Binding Pseudoalteromonas RusA with an 89-residue helical protein

The target was the crossover junction endodeoxyribonuclease RusA from Pseudoalteromonas, an enzyme that cuts four-way DNA junctions. The sequence used may be one domain of it. The binder was a minibinder: two helices joined by a long, acidic loop.

Target sequence: MINLTLPYPPTVNHYWKSTVKRVAGNKGRVITRVSDEGKAFAEQVFWLVREQKAHKKLKADLKLVIHIYVPDRRRRDIDNLSKSLFDAMQKAGVYEDDTQIKDYRMIHSGIVKGGKVTLSIEEI
Starting design: QSLAARKEALDALFRRHMRVYRRMRQRLEELERAAGGGDEDEDDDDDEPPPASPAVRALERIVTRIKAEISKRLKKIYKELEKLEEAEQ

Structure prediction before any mutation:
């Protein structure tokens, strides 16, 4: 079992940016990339995973329990955090592929200045 | 001298740099709040610029550059740690 504490993730819409690239005449093609905010979050996760000794490159199927501590009392959906969090943890080397996550729970767990998440990761 | 002592020294250096890295990131978040961006969930950011003052923007660039330098140092330190771990076998 791995335990991690990570910063509050950006929402999926802040982690990836989509742009329209003009290709021929007035046709547009959507290109999706990790945004600058997403890159900053992923870099921070990369170093925190190493500091916490959690870069294990797990290969098994995984069960996660995730406690979300929101940064303030504003209205926030917690269900739009998972894709950003899972992608950043994959890039950091916690596991090889986020499709390994077969079962996860996200639990609103309170308010902490700046926000954070805590995770437990268990192989099934 | 010993591999264990070198590894412990590099781990301590890594943790010191991580503290600075976290502080720089926290500082950027504070500067973003001071620029008046509190709730950006609904940003259609191609149209707005609201306006951080030029002084706030300059400060953000400075802090971003310091954070980038700390990240470079973290990469060097961690690369050395990996070499020492491989040498221990």
């Amino acid at each position: 079992m791995i335990n991690l504490t990570l910063p509050y993730p950006p929402t999926v819409n802040h982690y990836w940016k989509s742009t329209v690239k003009r290709v021929a005449g007035n046709k547009g093609r959507v290109i999706t990339r990790v945004s600058d905010e997403g890159k900053a979050f992923a870099e921070q996760v990369f170093w925190l995973v190493r500091e916490q000794k959690a870069h294990k490159k797990l290969k098994a199927d995984l069960k996660l329990v995730i406690h979300i501590y929101v940064p303030d009392r504003r209205r926030r959906d917690i269900d739009n955090l998972s894709k950003s969090l899972f992608d950043a943890m994959q890039k950091a080397g916690v596991y090889e592929d986020d499709t390994q996550i077969k079962d996860y729970r996200m639990i609103h767990s309170g308010i902490v200045k700046g926000g954070k998440v805590t995770l437990s990761i268990e192989e099934i | 001298q010993s591999l264990a002592a070198r590894k412990e020294a590099l781990d301590a250096l890594f943790r010191r740099h991580m503290r600075v890295y976290r502080r720089m990131r926290q500082r950027l978040e504070e500067l973003e709040r001071a620029a008046g961006g509190g709730d950006e969930d609904e940003d259609d950011d191609d149209d707005e610029p609201p306006p951080a003052s030029p002084a706030v923007r300059a400060l953000e660039r400075i802090v971003t550059r310091i954070k980038a330098e700390i990240s470079k140092r973290l990469k060097k330190i961690y690369k050395e740690l990996e070499k020492l771990e491989e040498a221990e076998q």

The starting design laid both helices against a target helix running from about Glu43 to Glu51. Trp47 of the target was the hub: Phe14 and Met18 on the binder's first helix and Leu74, Lys75 and Tyr78 on its second all touched it. Charged and polar contacts lay around this center. Binder Asp11 formed a salt bridge with target Lys53, binder Arg22 formed one with target Glu51, and binder Arg25 and Ser71 hydrogen-bonded to target Gln44 and Glu43. Tyr78 also hydrogen-bonded to target His55. In the loop, the backbone of Gly38 hydrogen-bonded to target Arg74. The structures and binding outcomes described here were all computed by models; none was measured in a laboratory.

The first mutant carried two substitutions, histidine in place of Asp43 in the loop and tyrosine in place of Leu74 on the second helix. Its predicted binding was much weaker, so the parent sequence stayed as it was. Asp43 had no steady contact with the target, whereas Leu74 lay against target Trp47. The model found no dependable placement for the mutant. Tyrosine is bulkier and more polar than leucine, which may have suited the spot against Trp47 poorly, but the two changes were not separated.

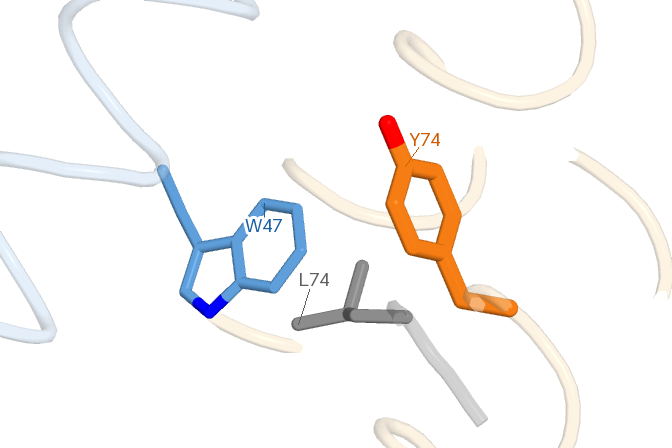
Tyrosine (orange) in place of Leu74 (gray), laid onto the parent pose beside target Trp47 (blue). Only one of the repeated predictions is pictured each time, with dashes for its possible hydrogen bonds; some don't hold up in repeat predictions, and the text doesn't count them.

Next came a single substitution on the first helix, valine in place of Met18. Predicted binding was stronger, and this mutant became the parent sequence. Met18 had touched target Trp47 and Glu51; Val18 kept only Glu51, and the backbone hydrogen bond from Gly38 to target Arg74 was lost as well. The contacts therefore do not explain the gain.

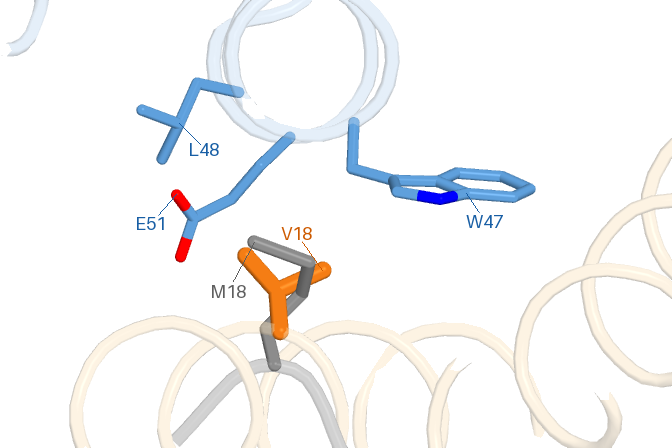
Valine in place of Met18, with target Trp47, Leu48 and Glu51.

Another mutant paired aspartate in place of Gly38 in the loop with isoleucine in place of Lys75 on the second helix. The pair was predicted to impair binding severely, and the parent sequence was kept. Gly38 had been only marginally near target Arg74, while Lys75 rested on target Trp47. With both changed, the modelled complex lost its defined arrangement. Isoleucine is nonpolar and should not object to a tryptophan, so the contacts give no clear reason.

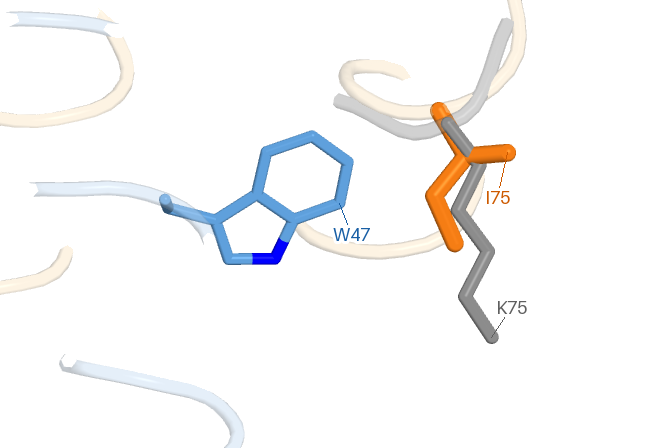
Isoleucine in place of Lys75, laid onto the parent pose beside target Trp47.

Valine in place of Phe14 on the first helix was then combined with arginine in place of Ser71 on the second. Predicted binding was much weaker, and neither substitution was carried forward. Phe14 had covered target Trp47, Arg50 and Glu51, and Ser71 had hydrogen-bonded to target Glu43. No reliable pose emerged for the mutant. Valine is much smaller than phenylalanine and may have left part of that surface uncovered, though the arginine could also have contributed.

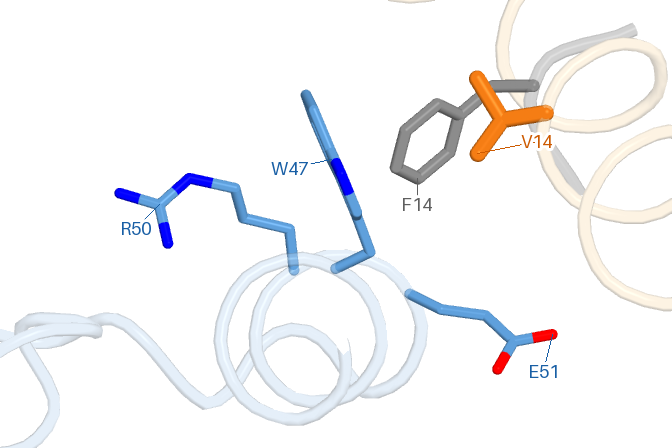
Valine in place of Phe14, laid onto the parent pose near target Trp47, Arg50 and Glu51.

Two more substitutions came together: serine in place of Arg25 on the first helix and glutamate in place of Lys75 on the second. This mutant was predicted to improve binding and became the parent sequence. Arg25 had both touched and hydrogen-bonded to target Gln44; Ser25 kept the touch but not the hydrogen bond. Glu75 still rested on target Trp47, as Lys75 had. Nothing in these contacts accounts for the improvement, and the credit cannot be divided.

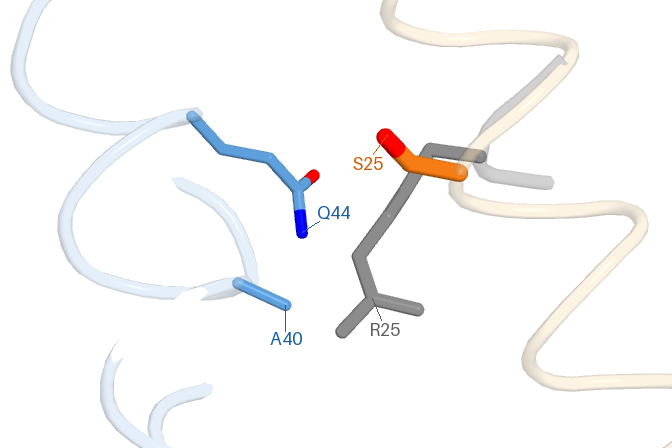
Serine in place of Arg25, with target Ala40 and Gln44.

The following mutant had methionine in place of Phe14 and lysine in place of Glu40 in the loop. Predicted binding dropped far below that of the parent sequence, which remained in place. Met14 still covered target Trp47 and Arg50 but lost Glu51. Lys40 came just within reach of target Arg74, and binder Arg15 now sat near target Lys53. These pairs of positive charges may have repelled each other, outweighing new contacts from Val18 to target Trp47 and from Tyr78 to target Phe46.

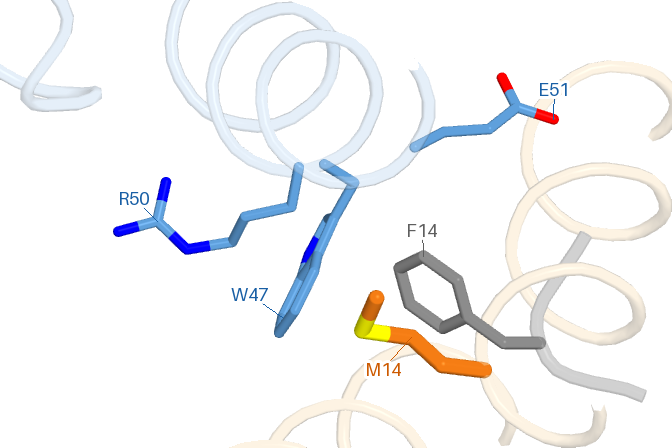
Methionine in place of Phe14, with target Trp47, Arg50 and Glu51.

Alanine in place of Phe14 was tried with phenylalanine in place of Arg22, also on the first helix. The mutant was predicted to bind much more weakly, and the parent sequence did not change. Ala14 had no steady contact with the target. Phe22 kept Arg22's contact with target Leu48 and added Pro7, but the whole binder shifted. Alanine was probably too short to replace the phenylalanine's cover at position 14, though the other substitution may have hurt too.

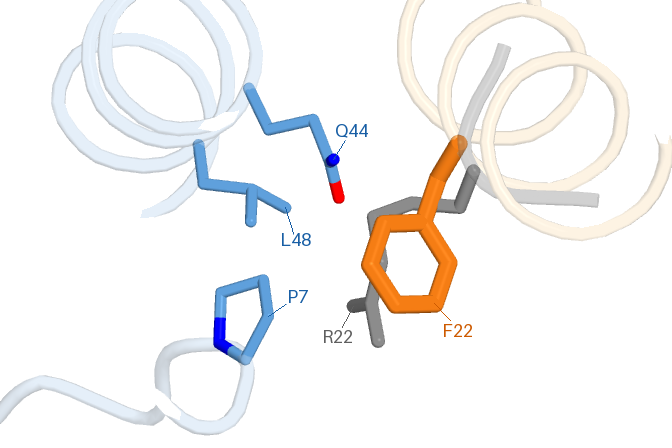
Phenylalanine in place of Arg22, with target Pro7, Gln44 and Leu48.

Methionine in place of Phe14 returned, this time with leucine in place of Glu29 farther along the first helix. Predicted binding was stronger, and the pair was carried into the parent sequence. Met14 kept all three of Phe14's contacts: target Trp47, Arg50 and Glu51. Leu29 settled on target Glu37, where Glu29 had only been near Gln44. As the binder shifted, Val18 reached target Trp47 and Leu48, and Arg22 reached Gln44; Tyr21 lost Gln44, and Ser71 lost its hydrogen bond to Glu43. Removing a negative charge near acidic Glu37 may have helped. Methionine at position 14 was evidently acceptable in this setting.

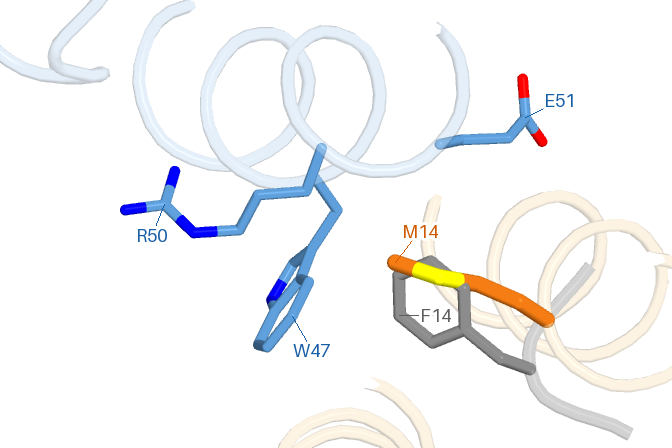
Methionine in place of Phe14, with target Trp47, Arg50 and Glu51.

Valine in place of Leu74, on the second helix, was tested alone. It was predicted to impair binding severely, so leucine stayed. Leu74 had lain against target Trp47, and the mutant gave no trustworthy pose. Because this was the only change, the loss belongs to it. Valine's smaller side chain probably covered the tryptophan less well.

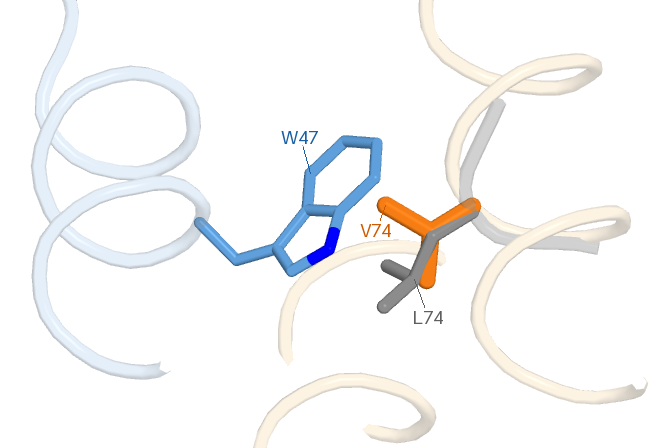
Valine in place of Leu74, laid onto the parent pose beside target Trp47.

Phenylalanine in place of Arg22 came back alongside isoleucine in place of Leu29. Predicted binding was much weaker, and the parent sequence was retained. Arg22 had hydrogen-bonded to target Gln44 and touched Leu48; Phe22 touched Pro7 and Gln44 without the hydrogen bond. Ile29 lost the contact with target Glu37, and Val18 lost Trp47. The shift also moved binder Glu32 away from the like charge of target Asp36, which did not rescue the mutant. Phenylalanine's side chain cannot hydrogen-bond as arginine's can, a likely part of the cost.

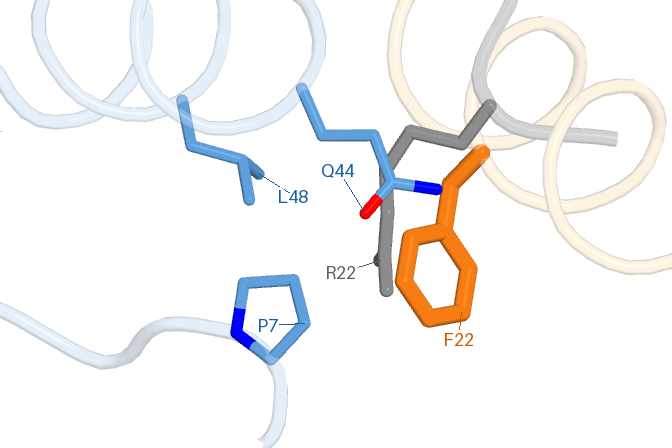
Phenylalanine in place of Arg22, with target Pro7, Gln44 and Leu48.

Phenylalanine in place of Tyr21 and asparagine in place of Gln26, both on the first helix, made up another mutant. The two together were predicted to improve binding, and they entered the parent sequence. Phe21 kept Tyr21's contacts with target Glu43 and Trp47 and added Gln44. Asn26 hydrogen-bonded to target Gln44, which Gln26 had not steadily touched, and Ser25 gained a hydrogen bond to the same residue. Better use of polar Gln44 is a plausible reason, shared between the two substitutions.

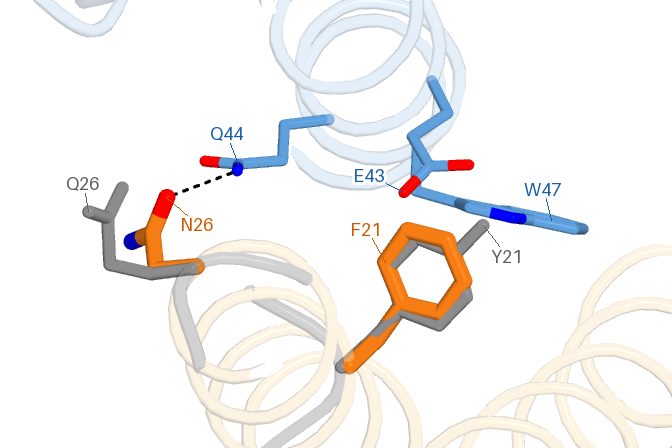
Phenylalanine in place of Tyr21 and asparagine in place of Gln26, with target Glu43, Gln44 and Trp47.

In the loop, asparagine in place of Glu42 was joined by glycine in place of Asp45. Predicted binding was essentially unchanged, and the parent sequence was kept. None of the four side chains, old or new, had a steady contact with the target, which fits the flat result.

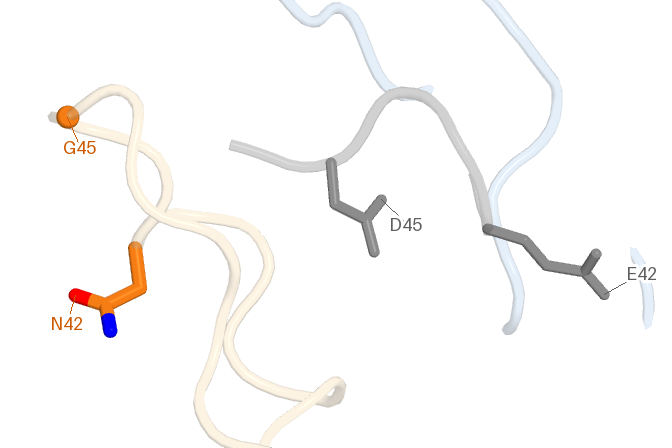
Asparagine in place of Glu42 and glycine in place of Asp45, with the old binder laid onto the new pose and no target residue close enough to draw.

On the second helix, arginine in place of Glu69 was paired with glutamine in place of Tyr78. Predicted binding stayed about level, and neither substitution was adopted. Position 69 made no steady contact before or after. Gln78 still touched target Arg50 but lost Tyr78's hydrogen bond to target His55. That bond apparently contributed little, unless the other change compensated.

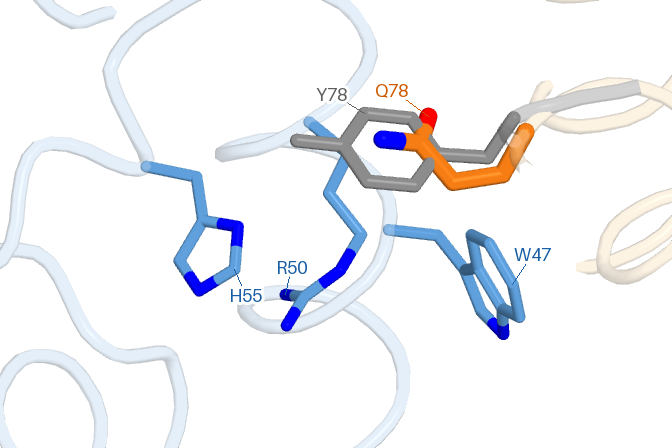
Glutamine in place of Tyr78, with target Trp47, Arg50 and His55.

Methionine in place of Arg15, on the first helix, was a single substitution. Predicted binding was much weaker, and arginine remained in the parent sequence. Arg15 had lain against target Glu51; the mutant's position on the target could not be modelled reliably. Methionine is of similar length but uncharged, so the loss of a positive charge beside acidic Glu51 is the likely cause.

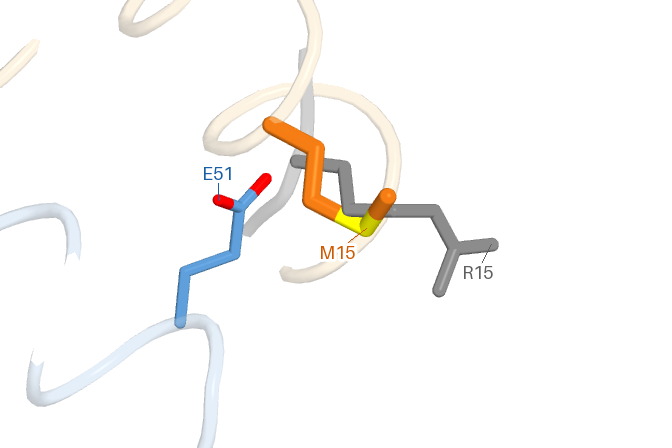
Methionine in place of Arg15, with target Glu51.

Proline in place of Val18 was combined with valine in place of Glu40. The mutant was predicted to bind far more weakly, leaving the parent sequence untouched. Val18 had touched target Trp47, Leu48 and Glu51, while Glu40 had only skirted target Lys17. The modelled interface was no longer well defined. Proline fits poorly inside a helix and may have disturbed this one, but the loop change cannot be cleared.

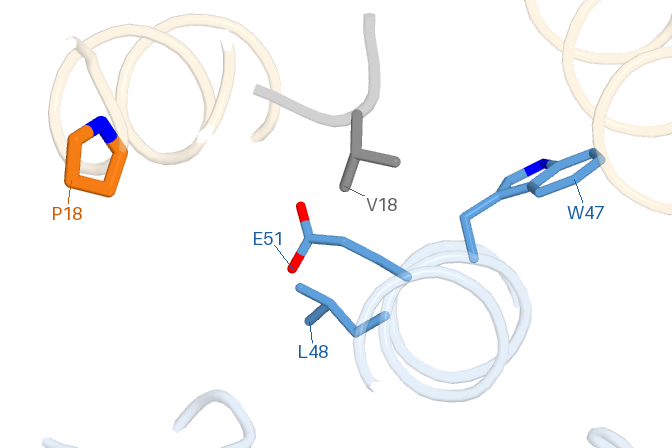
Proline in place of Val18, laid onto the parent pose near target Trp47, Leu48 and Glu51.

Tyrosine in place of Glu40 was tried with valine in place of Leu74. Predicted binding was again much weaker, and the parent sequence stood. No settled pose was found. Glu40 had been only loosely near target Lys17, but Leu74 lay on target Trp47. The valine had already been damaging by itself and could explain this result, so little can be learned about the tyrosine.

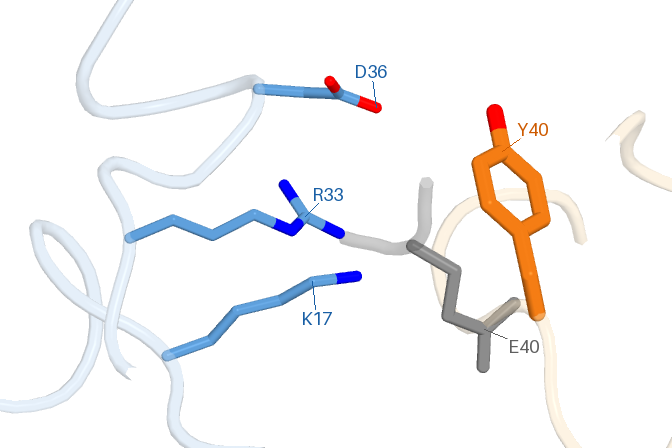
Tyrosine in place of Glu40, laid onto the parent pose near target Lys17, Arg33 and Asp36.

Glutamate in place of Asp43 in the loop accompanied glutamine in place of Tyr78. Predicted binding was about the same, and the parent sequence was not replaced. Glu43 of the binder came loosely near target Arg22. Gln78 kept target Arg50 but again lost the hydrogen bond to His55, and Met14 lost its contact with Arg50. These edge contacts seem to have mattered little to the prediction.

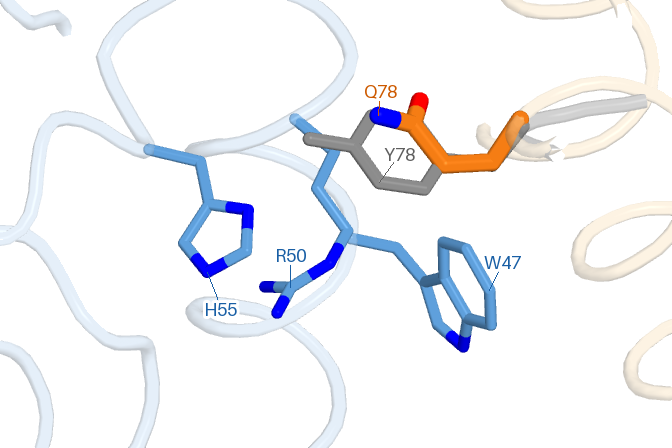
Glutamine in place of Tyr78, with target Trp47, Arg50 and His55.

The best design overall was therefore the parent sequence set by phenylalanine at position 21 and asparagine at position 26. It also carried Met14, Val18, Ser25, Leu29 and Glu75, and its predicted binding was far stronger than that of the starting design.

Final design: QSLAARKEALDALMRRHVRVFRRMSNRLLELERAAGGGDEDEDDDDDEPPPASPAVRALERIVTRIKAEISKRLEKIYKELEKLEEAEQ

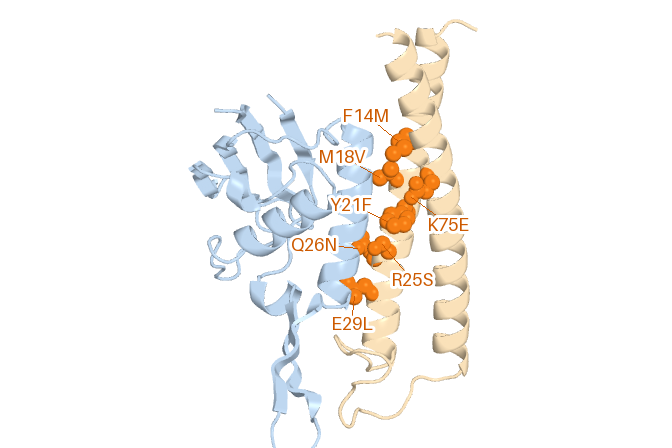
The whole final complex, with the target in pale blue, the binder in pale orange and the side chains that differ from the start as orange spheres.

The predictions favored a binder that covered target Trp47 from both helices. Leucine at position 74 was the clearest requirement: valine failed there alone, and tyrosine failed in a pair. Position 14 favored a long nonpolar side chain, phenylalanine or methionine, while valine and alanine failed in pairs. Valine suited position 18 better than methionine.

Around that center, charge and polarity had to match the target. Arginine at position 15 was needed beside target Glu51, since methionine alone failed. Arginine at position 22 met target Gln44 and Leu48, and phenylalanine failed there twice, each time with a partner. Phe21, Ser25 and Asn26 suited the area around Gln44, and Leu29 suited the stretch near Glu37, although all four arrived in pairs. In the final model, binder Asp11 and Glu85 paired with target Lys53, Arg33 with Glu37, and Lys67 with Glu43; these were never varied, so their worth is untested.

Other positions were more forgiving. Tyrosine and glutamine at position 78 were predicted to be about equal, and positions 42, 45 and 69 made no steady contact and could change without visible effect. Every replacement of Glu40 failed, but always with a partner, so keeping it is only a cautious choice. The predictions advised against shrinking the side chains that cover Trp47, removing the positive charge beside Glu51, or placing proline within the first helix, though the proline was never tested alone.